# Mutating a helical minibinder against a DUF4426 protein

The starting design was an 82-residue minibinder that laid two helices across strands and loops of its target, a DUF4426 domain-containing protein from Bacteroidota. All structures and binding effects described here were computed, not measured.

Target sequence: MRLVKFIILLSCIAFGFSDAQAQCEKLKKKRIYQLLGAAEYDNHRSSDVITSENFHTEEYQINLFKGVVYKLIFDASQMPEGVTISLFDLGKKRGAGKYEQVFSSAEAEQTENGTYEVTLEFPQRKMMVQYEVKENTQPGCVSFVLGYYFKNTIR

Starting design: NPLDGLSPEERREAFRRMLEAILAEAQRYLPEVIANYLREEAENGGSESPEERRRRFREFVREAGKIIRLMRAIRRQLRELQ

The two are predicted to dock like this:
């Protein structure tokens, strides 16, 4: 009993608690469902914000079904300053071959929960989430939660 | 909204039909997601690192999982309309 506790303590001391730099532990189920409210769960993803001497981007695609209304939630409560969140419609290009931007955190205000919320009423296409990270941004986390409503439920 | 101006029973039936249409689309799409994964594995699996193959598998599981959850959510809604 005491030996097991001692081994656990030494392991913690020896390795430290290095995860504090990234803070991208899996988003807790309680938080996910709090953010979703009445929306059905689709998926979620947490992204580490990595410090770099250079500007860089992280991106991923999401696929959406017709006939449902999507709720996109970016949990920025642990997001450092220097990160911009953008959402693009990959089914539509504008001039110069760039995709249509549907959302930018640079043009939005956070909710009181430290989030950005986007509603997509007619989601028939692939979208891209992009995180732009300025040089020398502190470590942190951005989480994404995707949910949906069936249209009758929204009334 | 296609439900506006309908009686309560007409609204329930319209909603049921909408849910059944989405369910049918999801049931058709899931095999396509599986087939696409298998095709990509056959075309690229030998030339990719273990990390890239694991990433492709995780993305497949994520996509298939969301379709399965959508079908479950629709079936639950349909049961509640009875």
């Amino acid at each position: 009993m005491r030996l097991v506790k001692f081994i656990i303590l030494l392991s913690c001391i020896a390795f430290g608690f290095s995860d504090a730099q990234a803070q991208c532990e899996k988003l807790k189920k309680k938080r996910i469902y709090q953010l979703l409210g009445a929306a059905e769960y689709d998926n979620h993803r947490s992204s580490d914000v990595i410090t770099s001497e250079n500007f860089h981007t992280e991106e991923y695609q999401i696929n959406l079904f017709k006939g449902v209304v999507y709720k996109l939630i970016f949990d920025a409560s642990q997001m450092p300053e220097g990160v911009t969140i953008s959402l693009f419609d990959l089914g539509k290009k504008r001039g110069a071959g760039k995709y249509e931007q549907v959302f930018s955190s640079a043009e939005a205000e956070q909710t009181e929960n430290g989030t950005y919320e986007v509603t997509l009423e007619f989601p028939q296409r692939k979208m891209m989430v992009q995180y732009e990270v300025k040089e020398n941004t502190q470590p942190g986390c951005v989480s994404f939660v995707l949910g949906y409503y069936f249209k009758n439920t929204i009334r | 909204n296609p439900l506006d101006g309908l009686s309560p029973e007409e609204r329930r039936e319209a909603f049921r039909r909408m849910l059944e249409a989405i369910l049918a689309e999801a049931q058709r799409y899931l095999p396509e997601v599986i087939a696409n994964y298998l095709r990509e594995e056959a075309e690229n699996g030998g030339s990719e690192s273990p990390e890239e193959r694991r990433r492709r598998f995780r993305e497949f599981v994520r996509e298939a999982g969301k379709i399965i959850r959508l079908m479950r959510a629709i079936r639950r809604q349909l049961r509640e309309l009875q």

Binder Glu25, Ala26, Tyr29 and Ile67 gathered around target Phe65, while binder Phe15, Leu19, Ala73, Ile74 and Gln77 surrounded target Phe150. Binder Leu70 touched both rings and target Tyr148. Along the second helix, binder Glu59, Lys66 and Arg76 formed salt bridges with target Arg45, Asp42 and Glu40, respectively.

Each design was made from the best so far, called the parent, and its mutations were carried forward only if it outperformed that parent in silico.

## L19I/R69Y

Predicted affinity fell sharply with L19I/R69Y. In the parent, binder Leu19 lay against target Phe150, and binder Arg69 touched target Tyr41 and hydrogen-bonded to the backbone of target Asp42. The mutant could not be placed reliably. Tyrosine may have failed to replace that bond, but neither mutation was isolated.

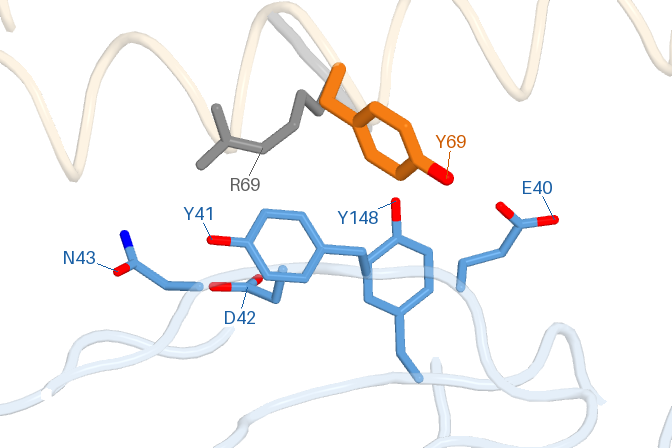
R69Y overlaid on the parent's pose near target Tyr41 and Asp42, with the old side chain gray, the new one orange and target residues blue. Dashes in these pictures mark polar contacts in a single prediction; the text counts only contacts that most of the models share.

## Y29Q/R76E

Y29Q/R76E left computed binding about level. Binder Gln29 touched target Phe65 as the tyrosine had, while the charge reversal at binder position 76 removed the salt bridge to target Glu40. Neither that bridge nor the tyrosine ring appeared essential.

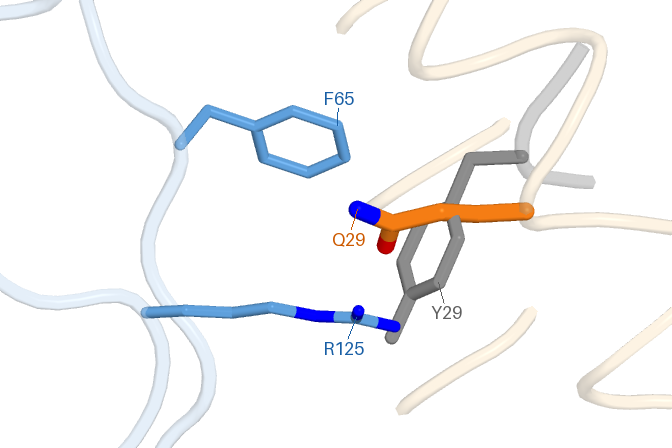
Y29Q beside target Phe65 and Arg125.

## F15L/L19F

The F15L/L19F design performed much like the parent in silico. In the first helix, binder Leu15 kept target Asn152 but no longer reached target Phe150, which binder Phe19 still contacted. The larger side chain may have compensated for the smaller one a turn away.

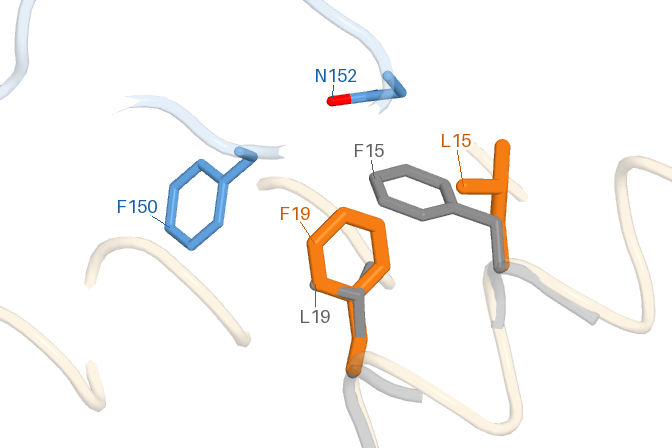
F15L/L19F near target Phe150 and Asn152, with the parent overlaid on the new pose.

## R69F/L70N

With R69F/L70N, the modelled interface deteriorated severely, and no dependable pose emerged. Phenylalanine cannot donate the hydrogen bond that binder Arg69 had made, and asparagine is a polar substitute for binder Leu70 among the target's aromatic rings. Either could have contributed.

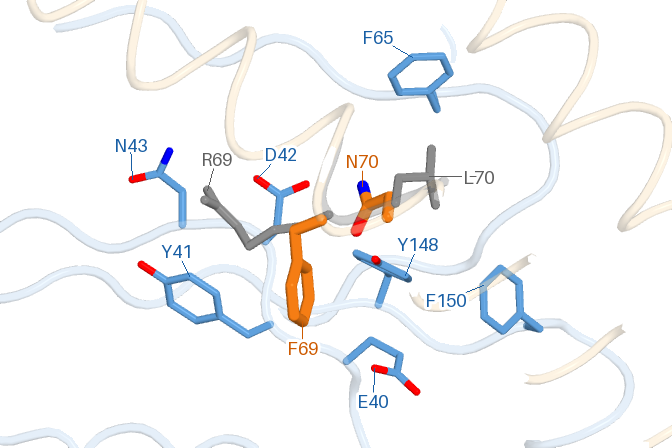
R69F/L70N on the parent's pose, with target Tyr41, Asp42, Phe65, Tyr148 and Phe150.

## F15M/L70V

Computed binding went down steeply for F15M/L70V. Binder Phe15 and Leu70 had both rested on target Phe150, but the mutant's placement was too uncertain to assign contacts. Valine is hydrophobic yet shorter than leucine, so lost reach was one plausible cause.

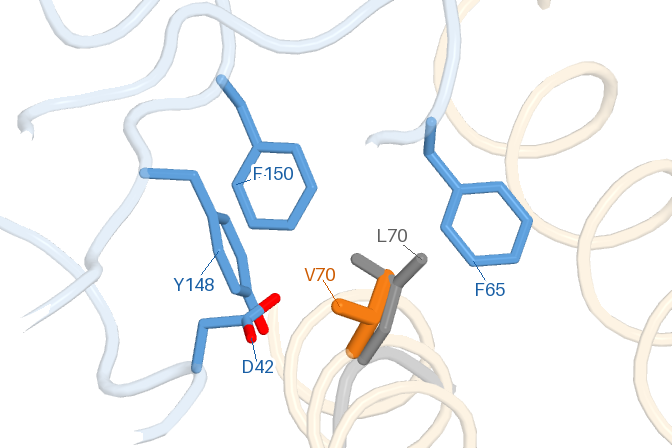
L70V on the parent's pose, among target Phe65, Tyr148 and Phe150.

## L19E/E59D

L19E/E59D greatly underperformed the parent in silico. Binder Glu19 stayed against target Phe150, probably at the cost of putting a charge on a nonpolar surface. Binder Asp59 only grazed target Arg45, where the longer glutamate had formed a salt bridge.

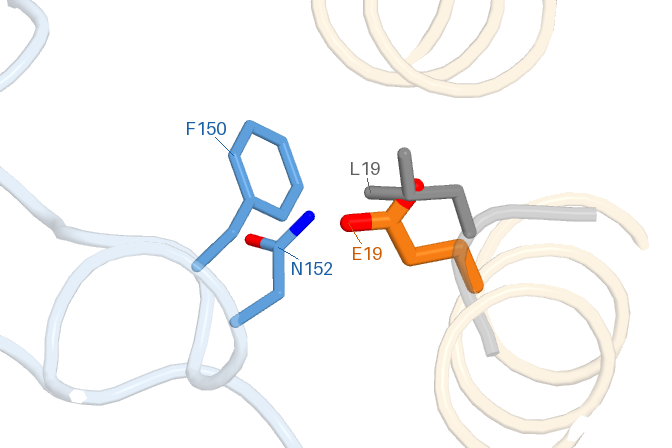
L19E next to target Phe150 and Asn152.

## I67D/L70S

A large fall in predicted affinity followed I67D/L70S. Binder Ile67 and Leu70 had both covered target Phe65, and the mutant had no trustworthy binding pose. Small polar replacements presumably stripped the second helix of much of its hydrophobic face.

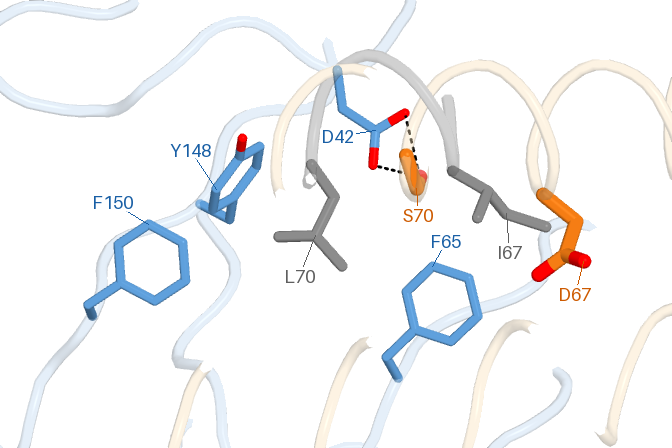
I67D/L70S with target Asp42, Phe65, Tyr148 and Phe150.

## I22V/A73Q

The modelled interface deteriorated with I22V/A73Q. Binder Val22 preserved the contact with target Gly67. Binder Gln73 kept target Phe150 but lost the alanine's contact with target Glu40, perhaps because a long side chain fitted poorly there. A new contact between binder Leu3 and target Thr153 did not make up the difference.

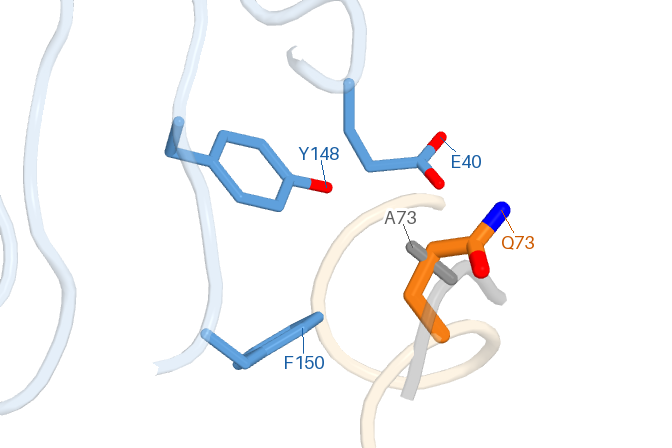
A73Q near target Glu40, Tyr148 and Phe150.

## E25D/A73T

Predicted affinity rose with E25D/A73T, and this design became the parent. Binder Asp25 stayed on target Phe65 and added a salt bridge to target Arg125. Binder Thr73 retained target Glu40 and Phe150, a mixed surface that may suit a compact side chain bearing both hydroxyl and methyl groups. Binder Ile22 also reached target Phe150, and binder Tyr29 reached target Asn63. The bridge was a plausible source of the gain, though the mutations were not separated.

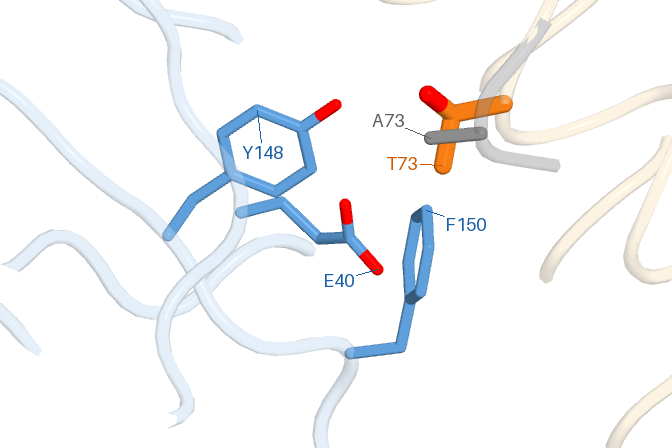
A73T near target Glu40, Tyr148 and Phe150.

## P2E/K66R

P2E/K66R outperformed the parent in silico and was carried forward alongside E25D/A73T. Binder position 2, in a loop, had no persistent target contact before or after. Binder Arg66 reproduced the lysine's salt bridge to target Asp42 and hydrogen bond to the backbone of target Asn63. Elsewhere, binder Met18 gained target Phe150, and a backbone hydrogen bond between binder Arg62 and target Asn43 disappeared. Arginine's broad guanidinium group may serve both partners more easily, but the contacts did not clearly explain the gain.

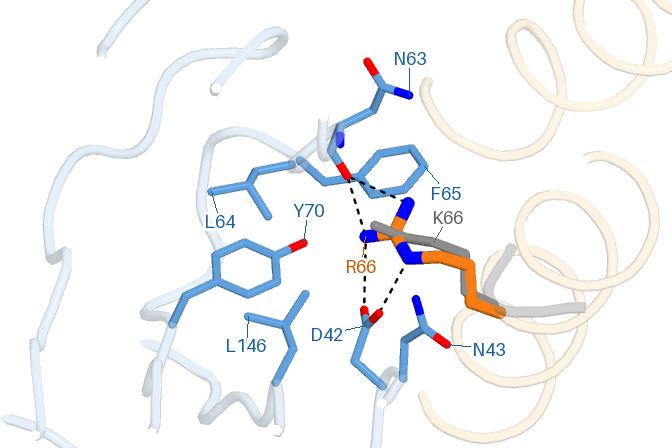
K66R among target Asp42, Asn43, Asn63 and Phe65.

## E59Y/L70V

For E59Y/L70V, computed binding went down sharply. Binder Tyr59 exchanged the salt bridge with target Arg45 for a hydrogen bond to target Asn63. Binder Val70 held target Phe65 and Tyr148 but missed Phe150, consistent with insufficient reach. Binder Ile22, Asp25 and Tyr29 also lost contacts, suggesting that the disturbance spread to the first helix.

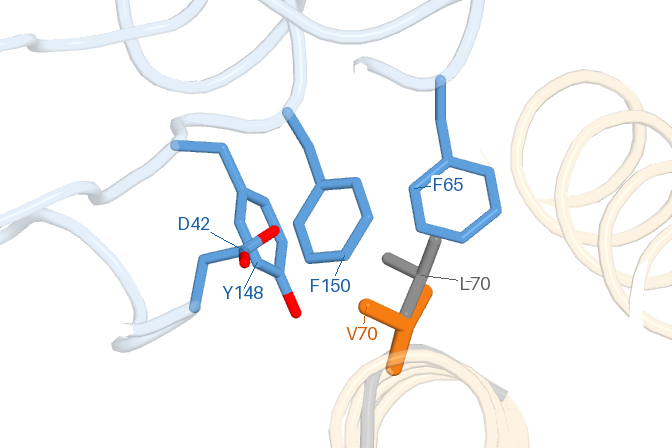
L70V facing target Phe65, Tyr148 and Phe150.

## M18F/E59M

M18F/E59M underperformed in silico. Binder Phe18 touched target Gly67 instead of Phe150 and Lys151, while binder Ile22 lost its own contact with that glycine. Uncharged binder Met59 merely brushed target Arg45. Altered packing, the missing salt bridge or both could have been responsible.

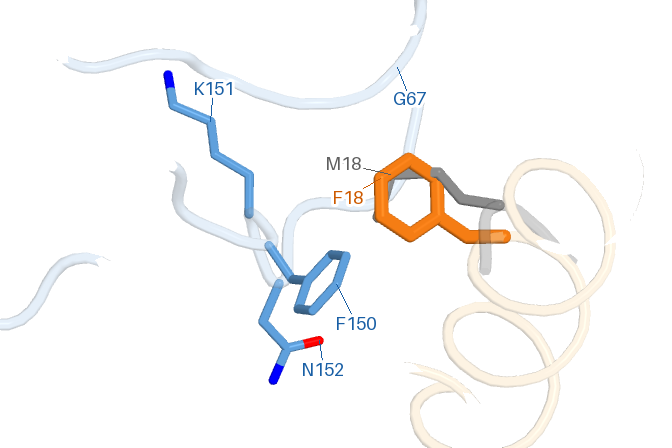
M18F near target Gly67, Phe150 and Lys151.

## R11K/M18Q

Predicted affinity held roughly steady with R11K/M18Q. Binder Lys11 made a backbone hydrogen bond with target Asn152, which the arginine had scarcely reached. Binder Gln18 replaced the methionine's packing with hydrogen bonds to the target backbone at Gly67, Lys151 and Thr153, and to that threonine's side chain. These bonds may only have repaid the cost of taking polar groups out of water.

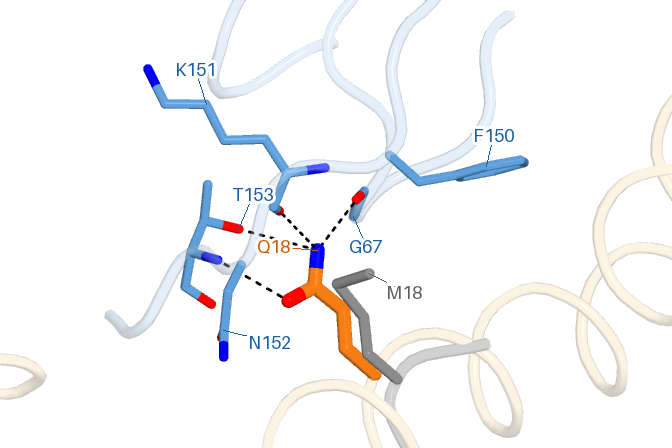
M18Q with target Gly67, Lys151 and Thr153.

## Y29Q/E59D

Y29Q/E59D made little difference to computed binding. Binder Gln29 kept target Phe65 but gave up target Asn63 and Arg125, and binder Asp59 this time maintained the salt bridge to target Arg45. Tolerance of aspartate here pointed to L19E as the likelier problem in L19E/E59D, although the parents differed.

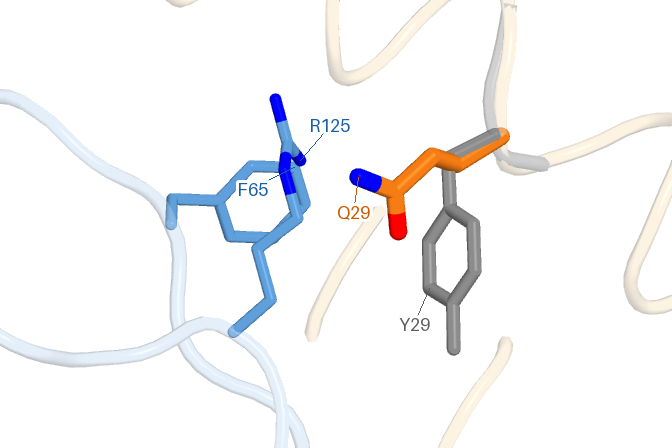
Y29Q beside target Phe65 and Arg125, with the parent overlaid on the new pose.

## R62L/I74F

The modelled interface deteriorated greatly under R62L/I74F. Binder Arg62 had touched target Asn43, close to the like charge of target Arg45, whereas leucine made no lasting contact. Binder Phe74 reached target Tyr148 as well as Phe150, but binder Leu70 lost target Phe150, and the contacts of binder Asp25 and Arg66 shifted. The bulkier ring may have crowded the hydrophobic core.

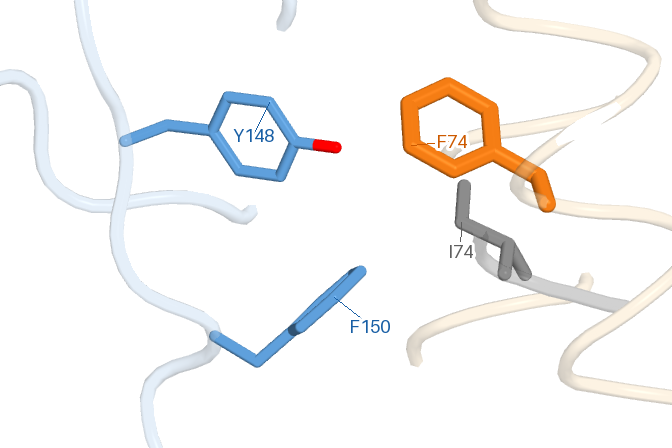
I74F against target Tyr148 and Phe150.

## M18Y/R62L

In silico, M18Y/R62L roughly matched the parent. Binder Tyr18 kept target Phe150 and Lys151 and hydrogen-bonded to the target backbone at Gly67 and Lys151, which a phenylalanine side chain cannot do. Binder Leu62 again stayed clear of the target, binder Ile22 lost target Gly67, and binder Glu59 lost its salt bridge. Unless the tyrosine masked a penalty, R62L was tolerable, implicating I74F in the previous design.

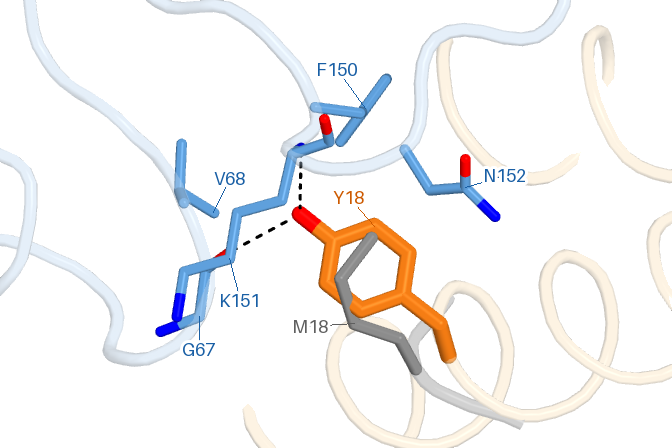
M18Y among target Gly67, Val68, Phe150 and Lys151.

## E63H/L70I

Predicted affinity fell with E63H/L70I. Binder His63 preserved the glutamate's hydrogen bond to target Asn63. Binder Ile70, like valine, missed target Phe150, and binder Ile22 and Asp25 again lost target Val68 and Phe65, respectively. The repeated pattern suggested that branching next to the backbone suited binder position 70 poorly, though E63H may also have contributed.

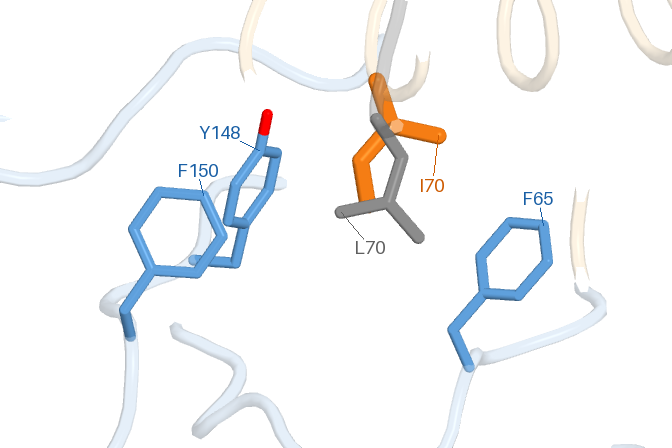
L70I facing target Phe65, Tyr148 and Phe150.

## R11N/Q77R

Computed binding was essentially unchanged by R11N/Q77R. Binder Asn11 met target Ile154 in place of a glancing contact with target Asn152. Binder Arg77 leaned on target Phe150 as the glutamine had, possibly because both offer a chain of methylene groups.

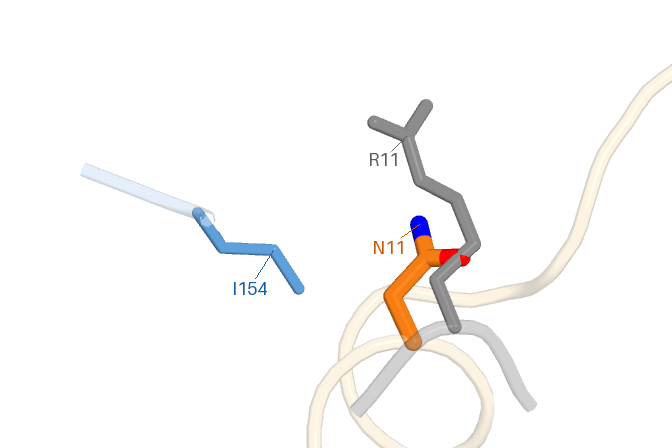
R11N beside target Ile154.

## F15E/Y29R

With F15E/Y29R, predicted affinity stayed about the same. Binder Glu15 kept target Asn152, but both it and binder Met18 lost target Phe150. Binder Arg29 retained target Phe65 and Arg125 and hydrogen-bonded to the backbone of target Leu64 instead of to Asn63. That bond may have helped offset repulsion between the arginines.

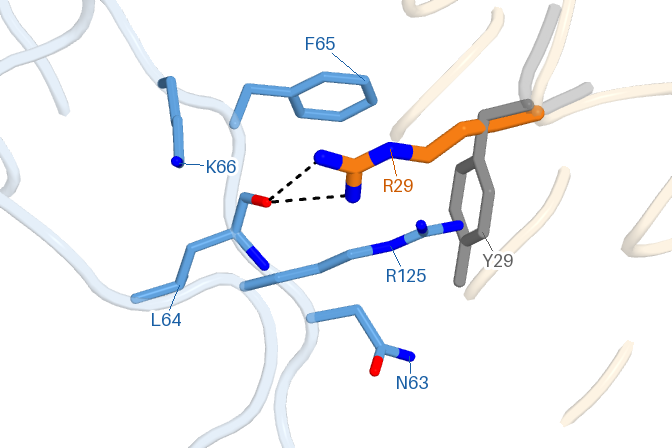
Y29R near target Asn63, Leu64, Phe65 and Arg125.

## The resulting design

The best design overall carried P2E/E25D/K66R/A73T. It outperformed the starting design in silico, and its interface was predicted with confidence.

Final sequence: NELDGLSPEERREAFRRMLEAILADAQRYLPEVIANYLREEAENGGSESPEERRRRFREFVREAGRIIRLMRTIRRQLRELQ

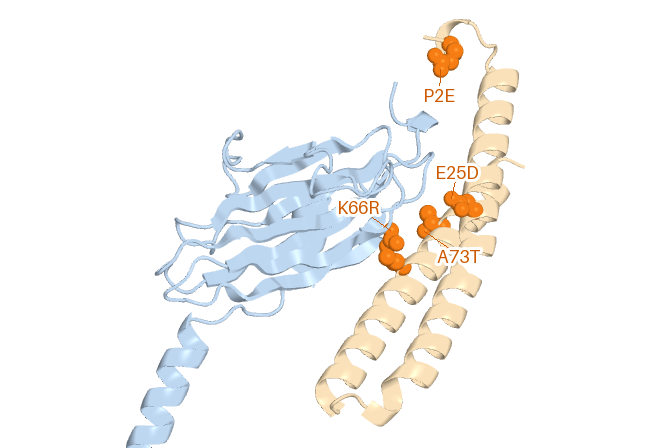
The final complex, with the target pale blue, the binder pale orange and the P2E/E25D/K66R/A73T side chains as orange spheres.

## What the predictions favored

Because mutations came in pairs, preferences at single positions remained inferences. The clearest was for closely fitted hydrophobic cover over target Phe65, Tyr148 and Phe150. Binder Leu70 spanned these rings, and every design that replaced it underperformed in silico, even with isoleucine or valine. Around it, the predictions favored keeping binder Ile67 and Ile74, with leucine or phenylalanine at position 19 and a compact residue such as threonine at 73.

At the polar rim, they favored binder Asp25 facing target Arg125, Arg66 linking target Asp42 to the backbone of target Asn63, and Arg69 bonded to the backbone of target Asp42. Binder position 18 accepted methionine or the hydrogen-bonding glutamine and tyrosine. An acidic residue was the safest choice at binder position 59, although its salt bridge was not always needed. Binder positions 11, 15, 29, 62, 76 and 77 each tolerated a substitution without a predicted gain.

The binder changes to avoid, on these predictions, were polar or charged residues at 19, 67 and 70, beta-branched residues at 70, aromatic rings at 69 and 74, and a long side chain at 73.